# Reviewing a nanobody against a DUF47 family protein

A glutamate stands out on the helical surface of the target, a DUF47 family protein from Ignisphaera aggregans, with the starting nanobody's CDR1 and CDR3 loops both converging on it. All structures and binding outcomes here are computer predictions, not measurements.

Target sequence: MNRTNIVQMLEDTVYKHSRYVERCKIALKRVSQGKKLDKLNEGLSNLAKLSKRLEEILRFISDSLSSKNLSIEEIESIATITFYIYEVSVEEERVIWLKYAKEFSNEQQIEDVNAHLMRLEHLKNVAKEVLDNVEKCSTFLFR

Starting nanobody: EVQLVESGGGLVQAGGSLRLSCVASGIISSLNSIAWYRQPPGNERDWVATILRSGEIYADSVKGRFTVSRDNAKNTLYLQMNSLEPEDTATYYCWDNLRKIWGQGTLVTVSS

This is the structural model for those sequences.
């Protein structure tokens, strides 16, 4: 993972994630009308890949904060984007998985949903860790 | 001394428009950690909009009606509010998430 582009990677990934949230919301409504199951499955797969990538990027950022190789502008952007992930992105995806589970009640699909909910809790925890670390960095840098 | 100063609030009829400004100064040398929030009367503060380099992100309640923008030369963040509704009535704030600094806010009242 290339440090030079880490903030851009995080920003691009969160933006794509938000767009797939919208696509999945639309697809869920259409599946309840008997259409576009393939579109829902494709959208869900991409959404999960994007939230998994958000976690990977945030873990790399957490390591980068320890090395203190980030500029103040990068730290500011990380704080903004990570707060959005923590407060908004996780909850939006969680709601989508819960609505999916409501439409499909078989045991395998429920187990798959629970695995995704657990993954989202991990993402939220990593985001919280990054937020705590950038706050510590800002206190040190502004003294 | 660090300040976020919001301005542009006022009384407007439903369907009207307002443009809010948020000027950052002091140790807030950039707008990268700043976002728009609002607090309706008697309620908690709610996130409204964030500007990213890849695009803008909005709360569902304001999508399509509000536009966030920035002027880096003036260190100013803007919120263009169109098609205002009575439920948009709130005190509007800028918040620096990194530095944990709130502005004093600007009151927007939308009458029916």
């Amino acid at each position: 993972m290339n440090r030079t582009n880490i903030v851009q990677m995080l920003e691009d990934t969160v933006y794509k994630h938000s767009r797939y949230v919208e696509r999945c919301k639309i697809a869920l409504k259409r599946v309840s009308q008997g259409k576009k199951l393939d579109k829902l499955n494709e959208g869900l797969s991409n959404l999960a890949k994007l939230s998994k990538r958000l976690e990977e990027i945030l873990r790399f950022i957490s390591d980068s904060l320890s090395s203190k190789n980030l500029s103040i502008e990068e730290i500011e952007s990380i704080a903004t984007i990570t707060f959005y992930i923590y407060e908004v992105s996780v909850e939006e995806e969680r709601v989508i998985w819960l609505k999916y589970a409501k439409e499909f009640s078989n045991e395998q699909q429920i187990e798959d949903v629970n695995a995704h909910l657990m993954r989202l809790e991990h993402l939220k925890n990593v985001a919280k860790e990054v937020l705590d670390n950038v706050e510590k960095c800002s206190t040190f840098l502004f003294r | 001394e660090v300040q976020l100063v919001e301005s542009g609030g006022g009384l407007v009829q439903a369907g009207g428009s307002l443009r809010l400004s948020c000027v950052a100064s002091g140790i807030i040398s950039s707008l990268n950690s700043i976002a728009w929030y609002r607090q309706p009367p008697g309620n908690e503060r709610d996130w409204v909009a964030t500007i990213l380099r890849s695009g803008e992100i909005y709360a569902d309640s304001v999508k399509g009606r509000f536009t966030v923008s920035r002027d880096n030369a003036k260190n100013t963040l803007y919120l263009q509010m169109n098609s205002l509704e009575p439920e948009d009535t709130a005190t509007y704030y800028c918040w620096d998430n990194l530095r944990k600094i709130w502005g004093q806010g600007t009151l927007v009242t939308v009458s029916s």

Numbering is sequential along each chain, with no antibody scheme. The glutamate is target Glu76. Elsewhere, CDR2 gathers around target Glu11, while binder Trp95 and Trp47 rest on target Phe83 and Tyr84, respectively. Every mutation is in the binder and is made on the best design so far.

## Step 1: Ile34→Met and Ser54→Arg

Ile34 in CDR1 grazes target Thr80, and Ser54 in CDR2 hydrogen-bonds to target Glu11. With both mutations introduced, the predicted verdict is impaired binding, so neither is kept.

Met34 remains marginal. Arg54 keeps a backbone bond to target Glu11, pairs with target Asp12 and leans on target Gln8, which loses its hydrogen bond to binder Arg53. The adjacent arginines may compete, though the methionine could also be responsible.

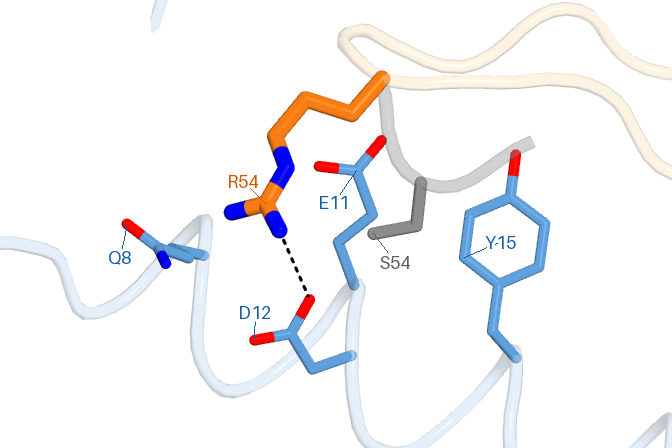
Ser54→Arg, with the old side chain in gray, the new one in orange, and target Gln8, Glu11, Asp12 and Tyr15 in blue. Dashes in these pictures mark polar contacts in a single prediction; some don't hold up in repeat predictions, and the text doesn't count them.

## Step 2: Arg53→Pro and Gly55→Thr

In CDR2, Arg53 bonds to target Gln8 and Glu11, forming a salt bridge with the latter, while Gly55 brushes target Tyr15. The pair seems to help predicted binding and is carried forward.

Pro53 simply rests against target Glu11, and Thr55 now supplies packing and a backbone hydrogen bond there. Binder Ser29 and Asn32 gain hydrogen bonds to target Glu76 and Ser77, respectively. Adding proline and removing glycine may both steady the loop.

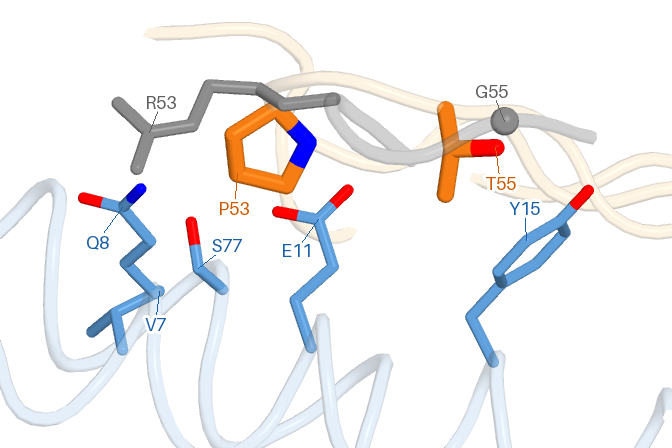
Arg53→Pro and Gly55→Thr beside target Gln8, Glu11 and Tyr15.

## Step 3: Leu52→Tyr

Leu52 in CDR2 lies against target Glu11. The mutant is predicted to underperform the best design so far by a wide margin, and leucine stays.

No reliable pose emerges, so contacts cannot explain the loss. One possibility is that this spot cannot accommodate tyrosine's hydroxyl.

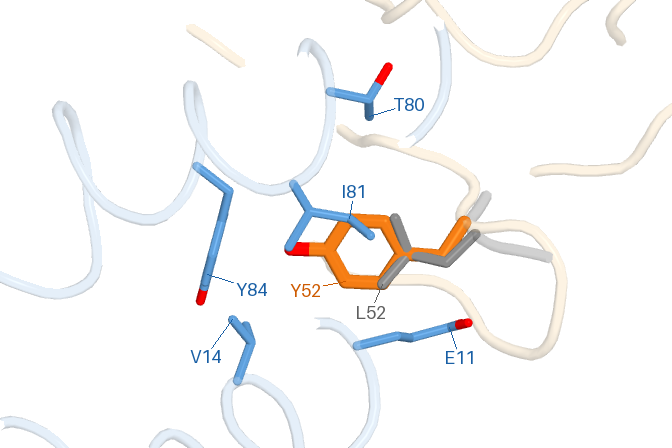
Leu52→Tyr among target Glu11, Val14, Thr80, Ile81 and Tyr84.

## Step 4: Asn97→Met and Leu98→Ile

In CDR3, Asn97 hydrogen-bonds to the backbone of target Ala79 and touches target Phe83. Leu98 nestles among target Ile75, Glu76, Ala79, Val134 and Ser138. In the model, the variant looks like a much worse binder and is dropped.

Met97 packs along target Ala79, Thr80 and Phe83 without the hydrogen bond, and Ile98 no longer reaches target Ile75 or Ser138. Methionine may be too bulky, or isoleucine may branch too early to fill the hollow.

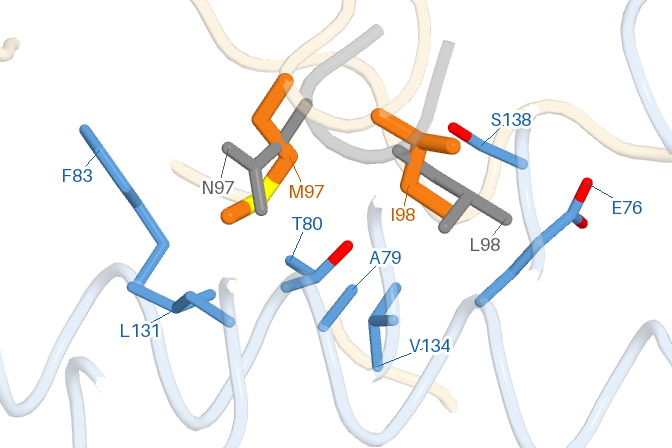
Asn97→Met and Leu98→Ile near target Ala79, Phe83, Val134 and Ser138.

## Step 5: Arg99→Phe

Arg99 in CDR3 forms a salt bridge with target Glu76 and lies on target Phe142. The computed outcome is a loss of engagement, so arginine remains.

Phe99 still meets target Phe142, and binder Ile27 and Tyr37 pick up contacts with target Phe142 and Phe83, respectively. That packing apparently fails to repay the lost charge pair.

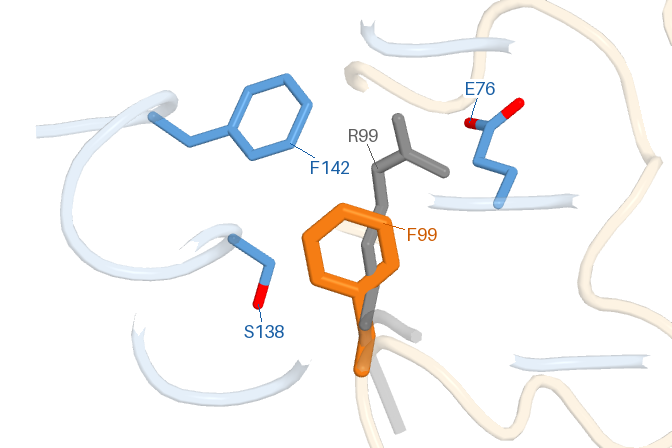
Arg99→Phe with target Glu76, Ser138 and Phe142.

## Step 6: Pro53→Glu and Leu98→Arg

Pro53 touches target Glu11, and Leu98 fills the hollow around target Ile75 and Val134. With these mutations, the predicted hold loosens sharply, and both are discarded.

The complex cannot be modelled with confidence. An acid beside target Glu11 and a charge in a largely nonpolar hollow are both plausible causes.

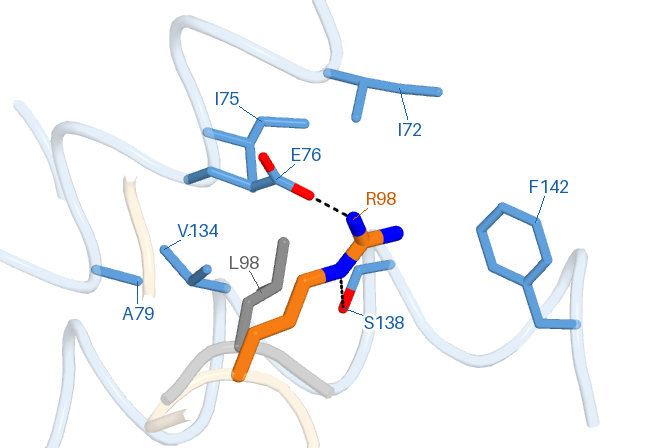
Leu98→Arg among target Ile75, Glu76, Ala79, Val134 and Ser138.

## Step 7: Ile57→Leu

Ile57 in CDR2 sits against target Tyr84. If leucine takes its place, the predicted verdict is improved binding, and the mutation is kept.

Leu57 preserves that contact, while binder Thr55 now reaches target Tyr15. Moving the side-chain branch outward probably lets the loop settle more comfortably.

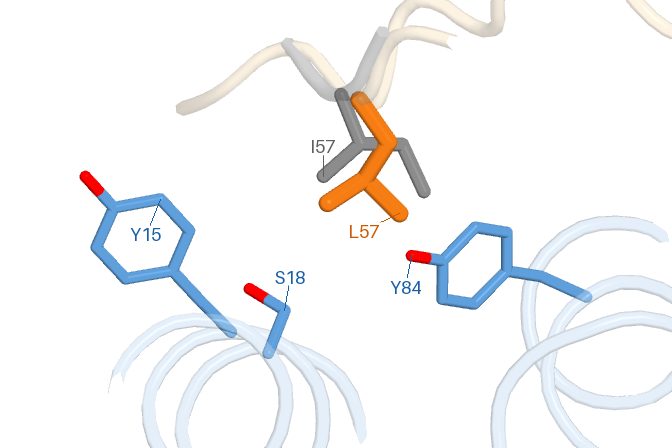
Ile57→Leu beside target Tyr15, Ser18 and Tyr84.

## Step 8: Ser29→Arg and Ser33→Asn

Both CDR1 serines meet target Glu76, Ser29 through a hydrogen bond and Ser33 through packing. The mutations seem to hurt modelled binding and are left behind.

Arg29 lies on target Ile72 instead of pairing with the glutamate, while Asn33 keeps the old contact. The lost bond or the added bulk may be the cost.

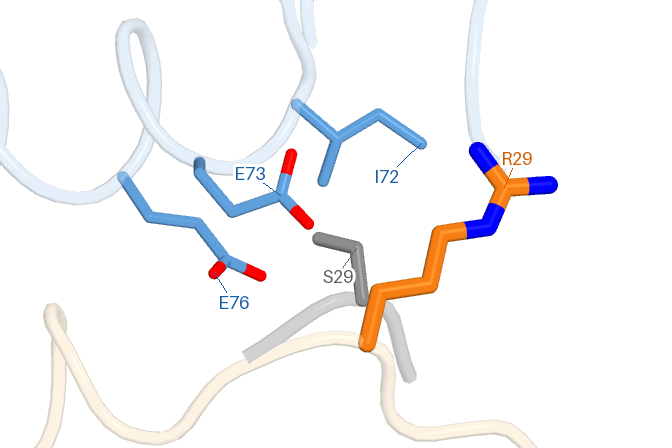
Ser29→Arg near target Ile72, Glu73 and Glu76.

## Step 9: Ser54→Arg and Asn97→Ala

Ser54 hydrogen-bonds to target Glu11, and Asn97 by now only rests on target Phe83. This binder is predicted to outperform the best design so far and replaces it.

Arg54 forms salt bridges with target Glu11 and Asp12, and Ala97 fits against target Ala79, Thr80 and Phe83. A close approach between binder Asp60 and like-charged target Glu22 disappears, as does binder Arg99's contact with target Phe142. Unlike in step 1, Arg54 has no arginine neighbor, which may suit it, but the gain could equally come from alanine.

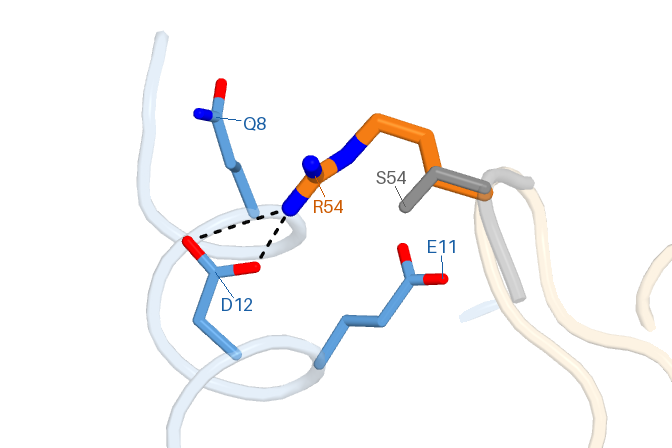
Ser54→Arg with target Gln8, Glu11 and Asp12.

## Step 10: Ser29→Ala and Arg99→Asp

Ser29 offers target Glu76 a hydrogen bond, and Arg99 offers it a salt bridge. The variant looks like a far worse binder in the prediction and is rejected.

Ala29 has no lasting contact, Asp99 only skims target Ser138, and binder Asn32 stops packing against target Ser77. Charge reversal near the glutamate is the likelier cause, although it is not tested alone.

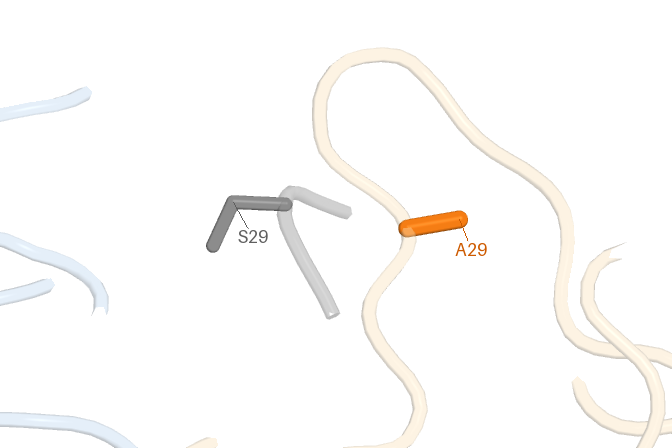
Ser29→Ala, with the old binder laid onto the new pose and no target residue close enough to draw.

## Step 11: Ile28→Gly and Leu31→Val

In CDR1, Ile28 hardly reaches target Glu76, and Leu31 has no consistent partner on the target. The computed outcome is better engagement, and both mutations go forward.

Gly28 merely brushes target Phe142, and Val31 still lacks a partner. Binder Asn32 trades its hydrogen bond to target Ser77 for one to target Glu76, binder Ser29 loses its own bond there, and binder Leu52 gains contact with target Thr80. The benefit is probably indirect, through a reshaped loop.

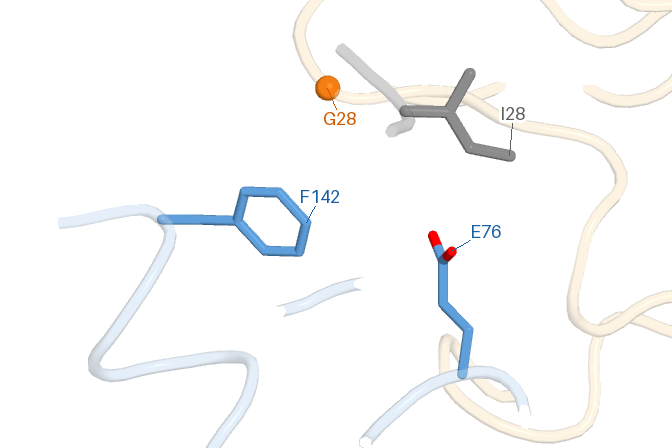
Ile28→Gly near target Glu76 and Phe142.

## Step 12: Leu52→Phe and Arg54→Leu

Leu52 contacts target Glu11, Thr80 and Ile81, while Arg54 pairs with target Glu11 and Asp12. With these mutations, the predicted hold is essentially unchanged, and they are not adopted.

Phe52 extends to target Val14 and Tyr84, while Leu54 keeps the backbone bond but forfeits both salt bridges. Added packing may offset the lost charge. The tolerated ring hints that the hydroxyl is the problem in step 3, though the surrounding sequence differs.

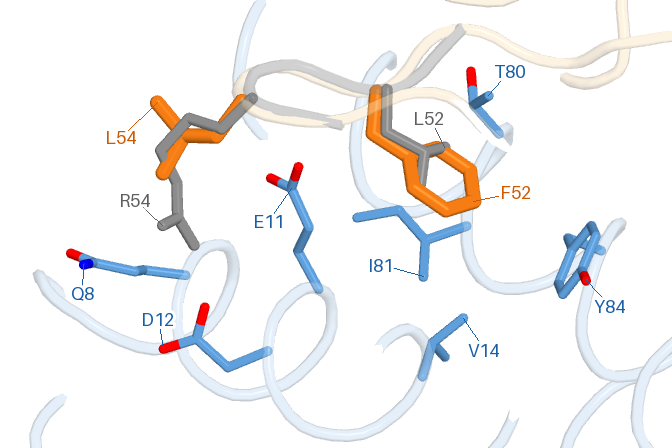
Leu52→Phe and Arg54→Leu among target Glu11, Asp12, Val14, Ile81 and Tyr84.

## Step 13: Leu57→Phe and Arg99→Lys

Leu57 touches target Tyr84, and Arg99 again spans target Glu76 and Phe142. The predicted verdict for the pair is no real change in binding, so the best design so far stands.

Phe57 adds contacts with target Val14, Tyr15 and Ser18. Lys99 loses the salt bridge despite its charge and only grazes target Glu135 and Phe142. A gain and a loss may be cancelling.

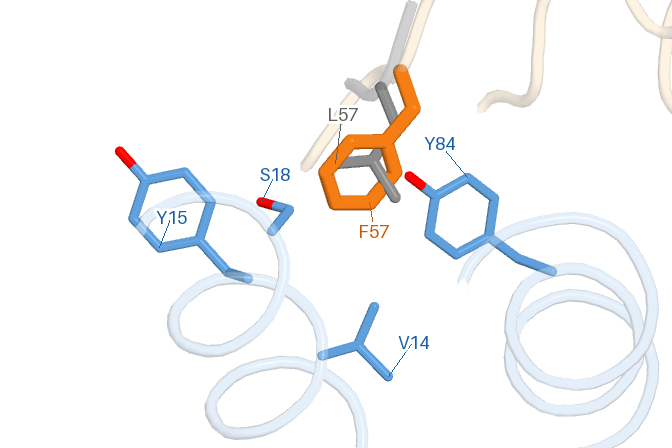
Leu57→Phe beside target Val14, Tyr15, Ser18 and Tyr84.

## Step 14: Ser30→His and Ile34→Arg

Ser30 in CDR1 hydrogen-bonds to target Glu76, and Ile34 lightly touches target Thr80. Together the mutations seem not to matter for predicted binding, and neither is retained.

His30 makes only glancing contacts, while Arg34 forms a salt bridge with target Glu76. Binder Asn32 leaves target Glu76 and Thr80 and, with binder Ser33, bonds to target Ser77. One polar network appears to replace another of similar worth.

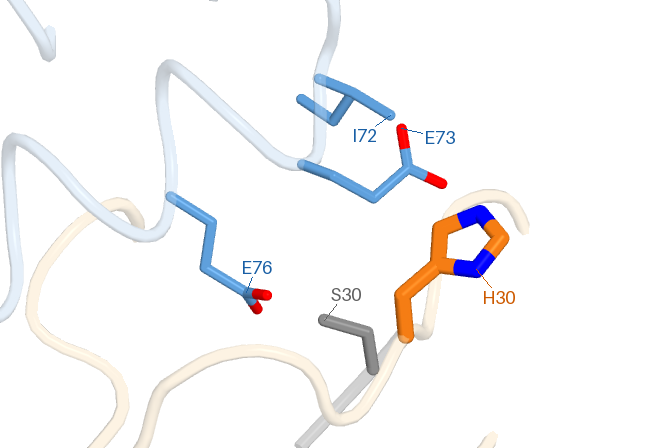
Ser30→His near target Ile72, Glu73 and Glu76.

## Step 15: Ser33→Thr and Leu57→Thr

Ser33 rests on target Glu76, and Leu57 on target Tyr84. The mutant is predicted to fall far short of the best design so far and is set aside.

Thr33 has no stable contact, though Thr57 still meets the tyrosine. Despite some new packing elsewhere, binder Asn32 loses its backbone bond to target Thr80, and binder Leu52 and Arg54 stop packing against target Glu11 and Gln8, respectively. Branching close to the backbone may disturb either loop.

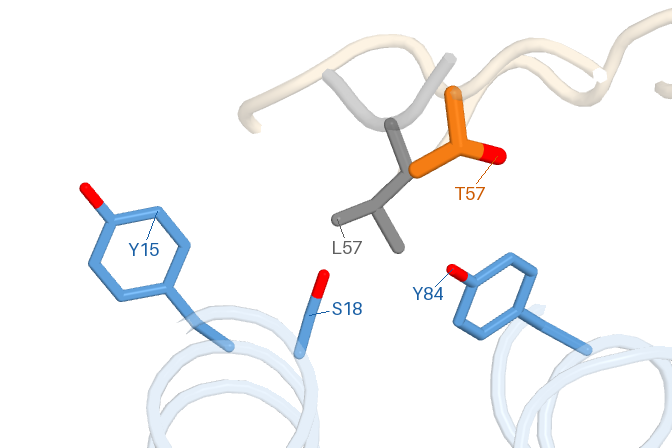
Leu57→Thr with target Tyr15, Ser18 and Tyr84.

## The final design and what the target favors

The best design overall comes from step 11 and carries Ile28→Gly, Leu31→Val, Arg53→Pro, Ser54→Arg, Gly55→Thr, Ile57→Leu and Asn97→Ala. It is predicted to bind far better than the start, with a confidently modelled interface.

Final nanobody: EVQLVESGGGLVQAGGSLRLSCVASGIGSSVNSIAWYRQPPGNERDWVATILPRTELYADSVKGRFTVSRDNAKNTLYLQMNSLEPEDTATYYCWDALRKIWGQGTLVTVSS

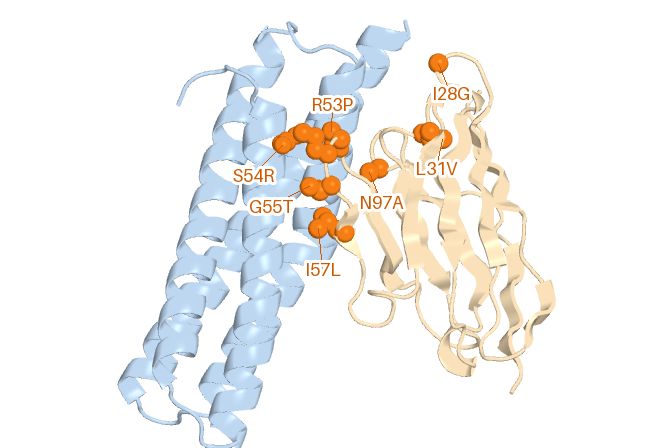
The final complex, with the target in pale blue, the binder in pale orange and the side chains that differ from the start as orange spheres.

The predictions favor polar partners for two acidic patches. Target Glu76 takes hydrogen bonds from binder Ser30 and Asn32 and a salt bridge from binder Arg99. The patch at target Glu11 and Asp12 suits a CDR2 carrying Pro53, Arg54 and Thr55. Binder Asp60, Lys63 and Lys100 add salt bridges to target Lys25, Glu22 and Glu135, respectively.

The nonpolar surface favors well-fitted hydrophobic side chains: binder Leu98 by target Ile75 and Val134, binder Leu52 by target Ile81, binder Trp47 and Leu57 on target Tyr84, and binder Tyr37, Trp95 and the small Ala97 on target Phe83. Only Leu57 is shown to improve predicted binding on its own, and phenylalanine at binder position 52 or 57 is tolerated in the pairs tried.

In the binder, the predictions argue against tyrosine at 52 and phenylalanine at 99. Less certainly, because the mutations come in pairs, they disfavor acids at 53 or 99, methionine at 97, isoleucine or arginine at 98, larger residues at 29 or 33, and threonine at 57.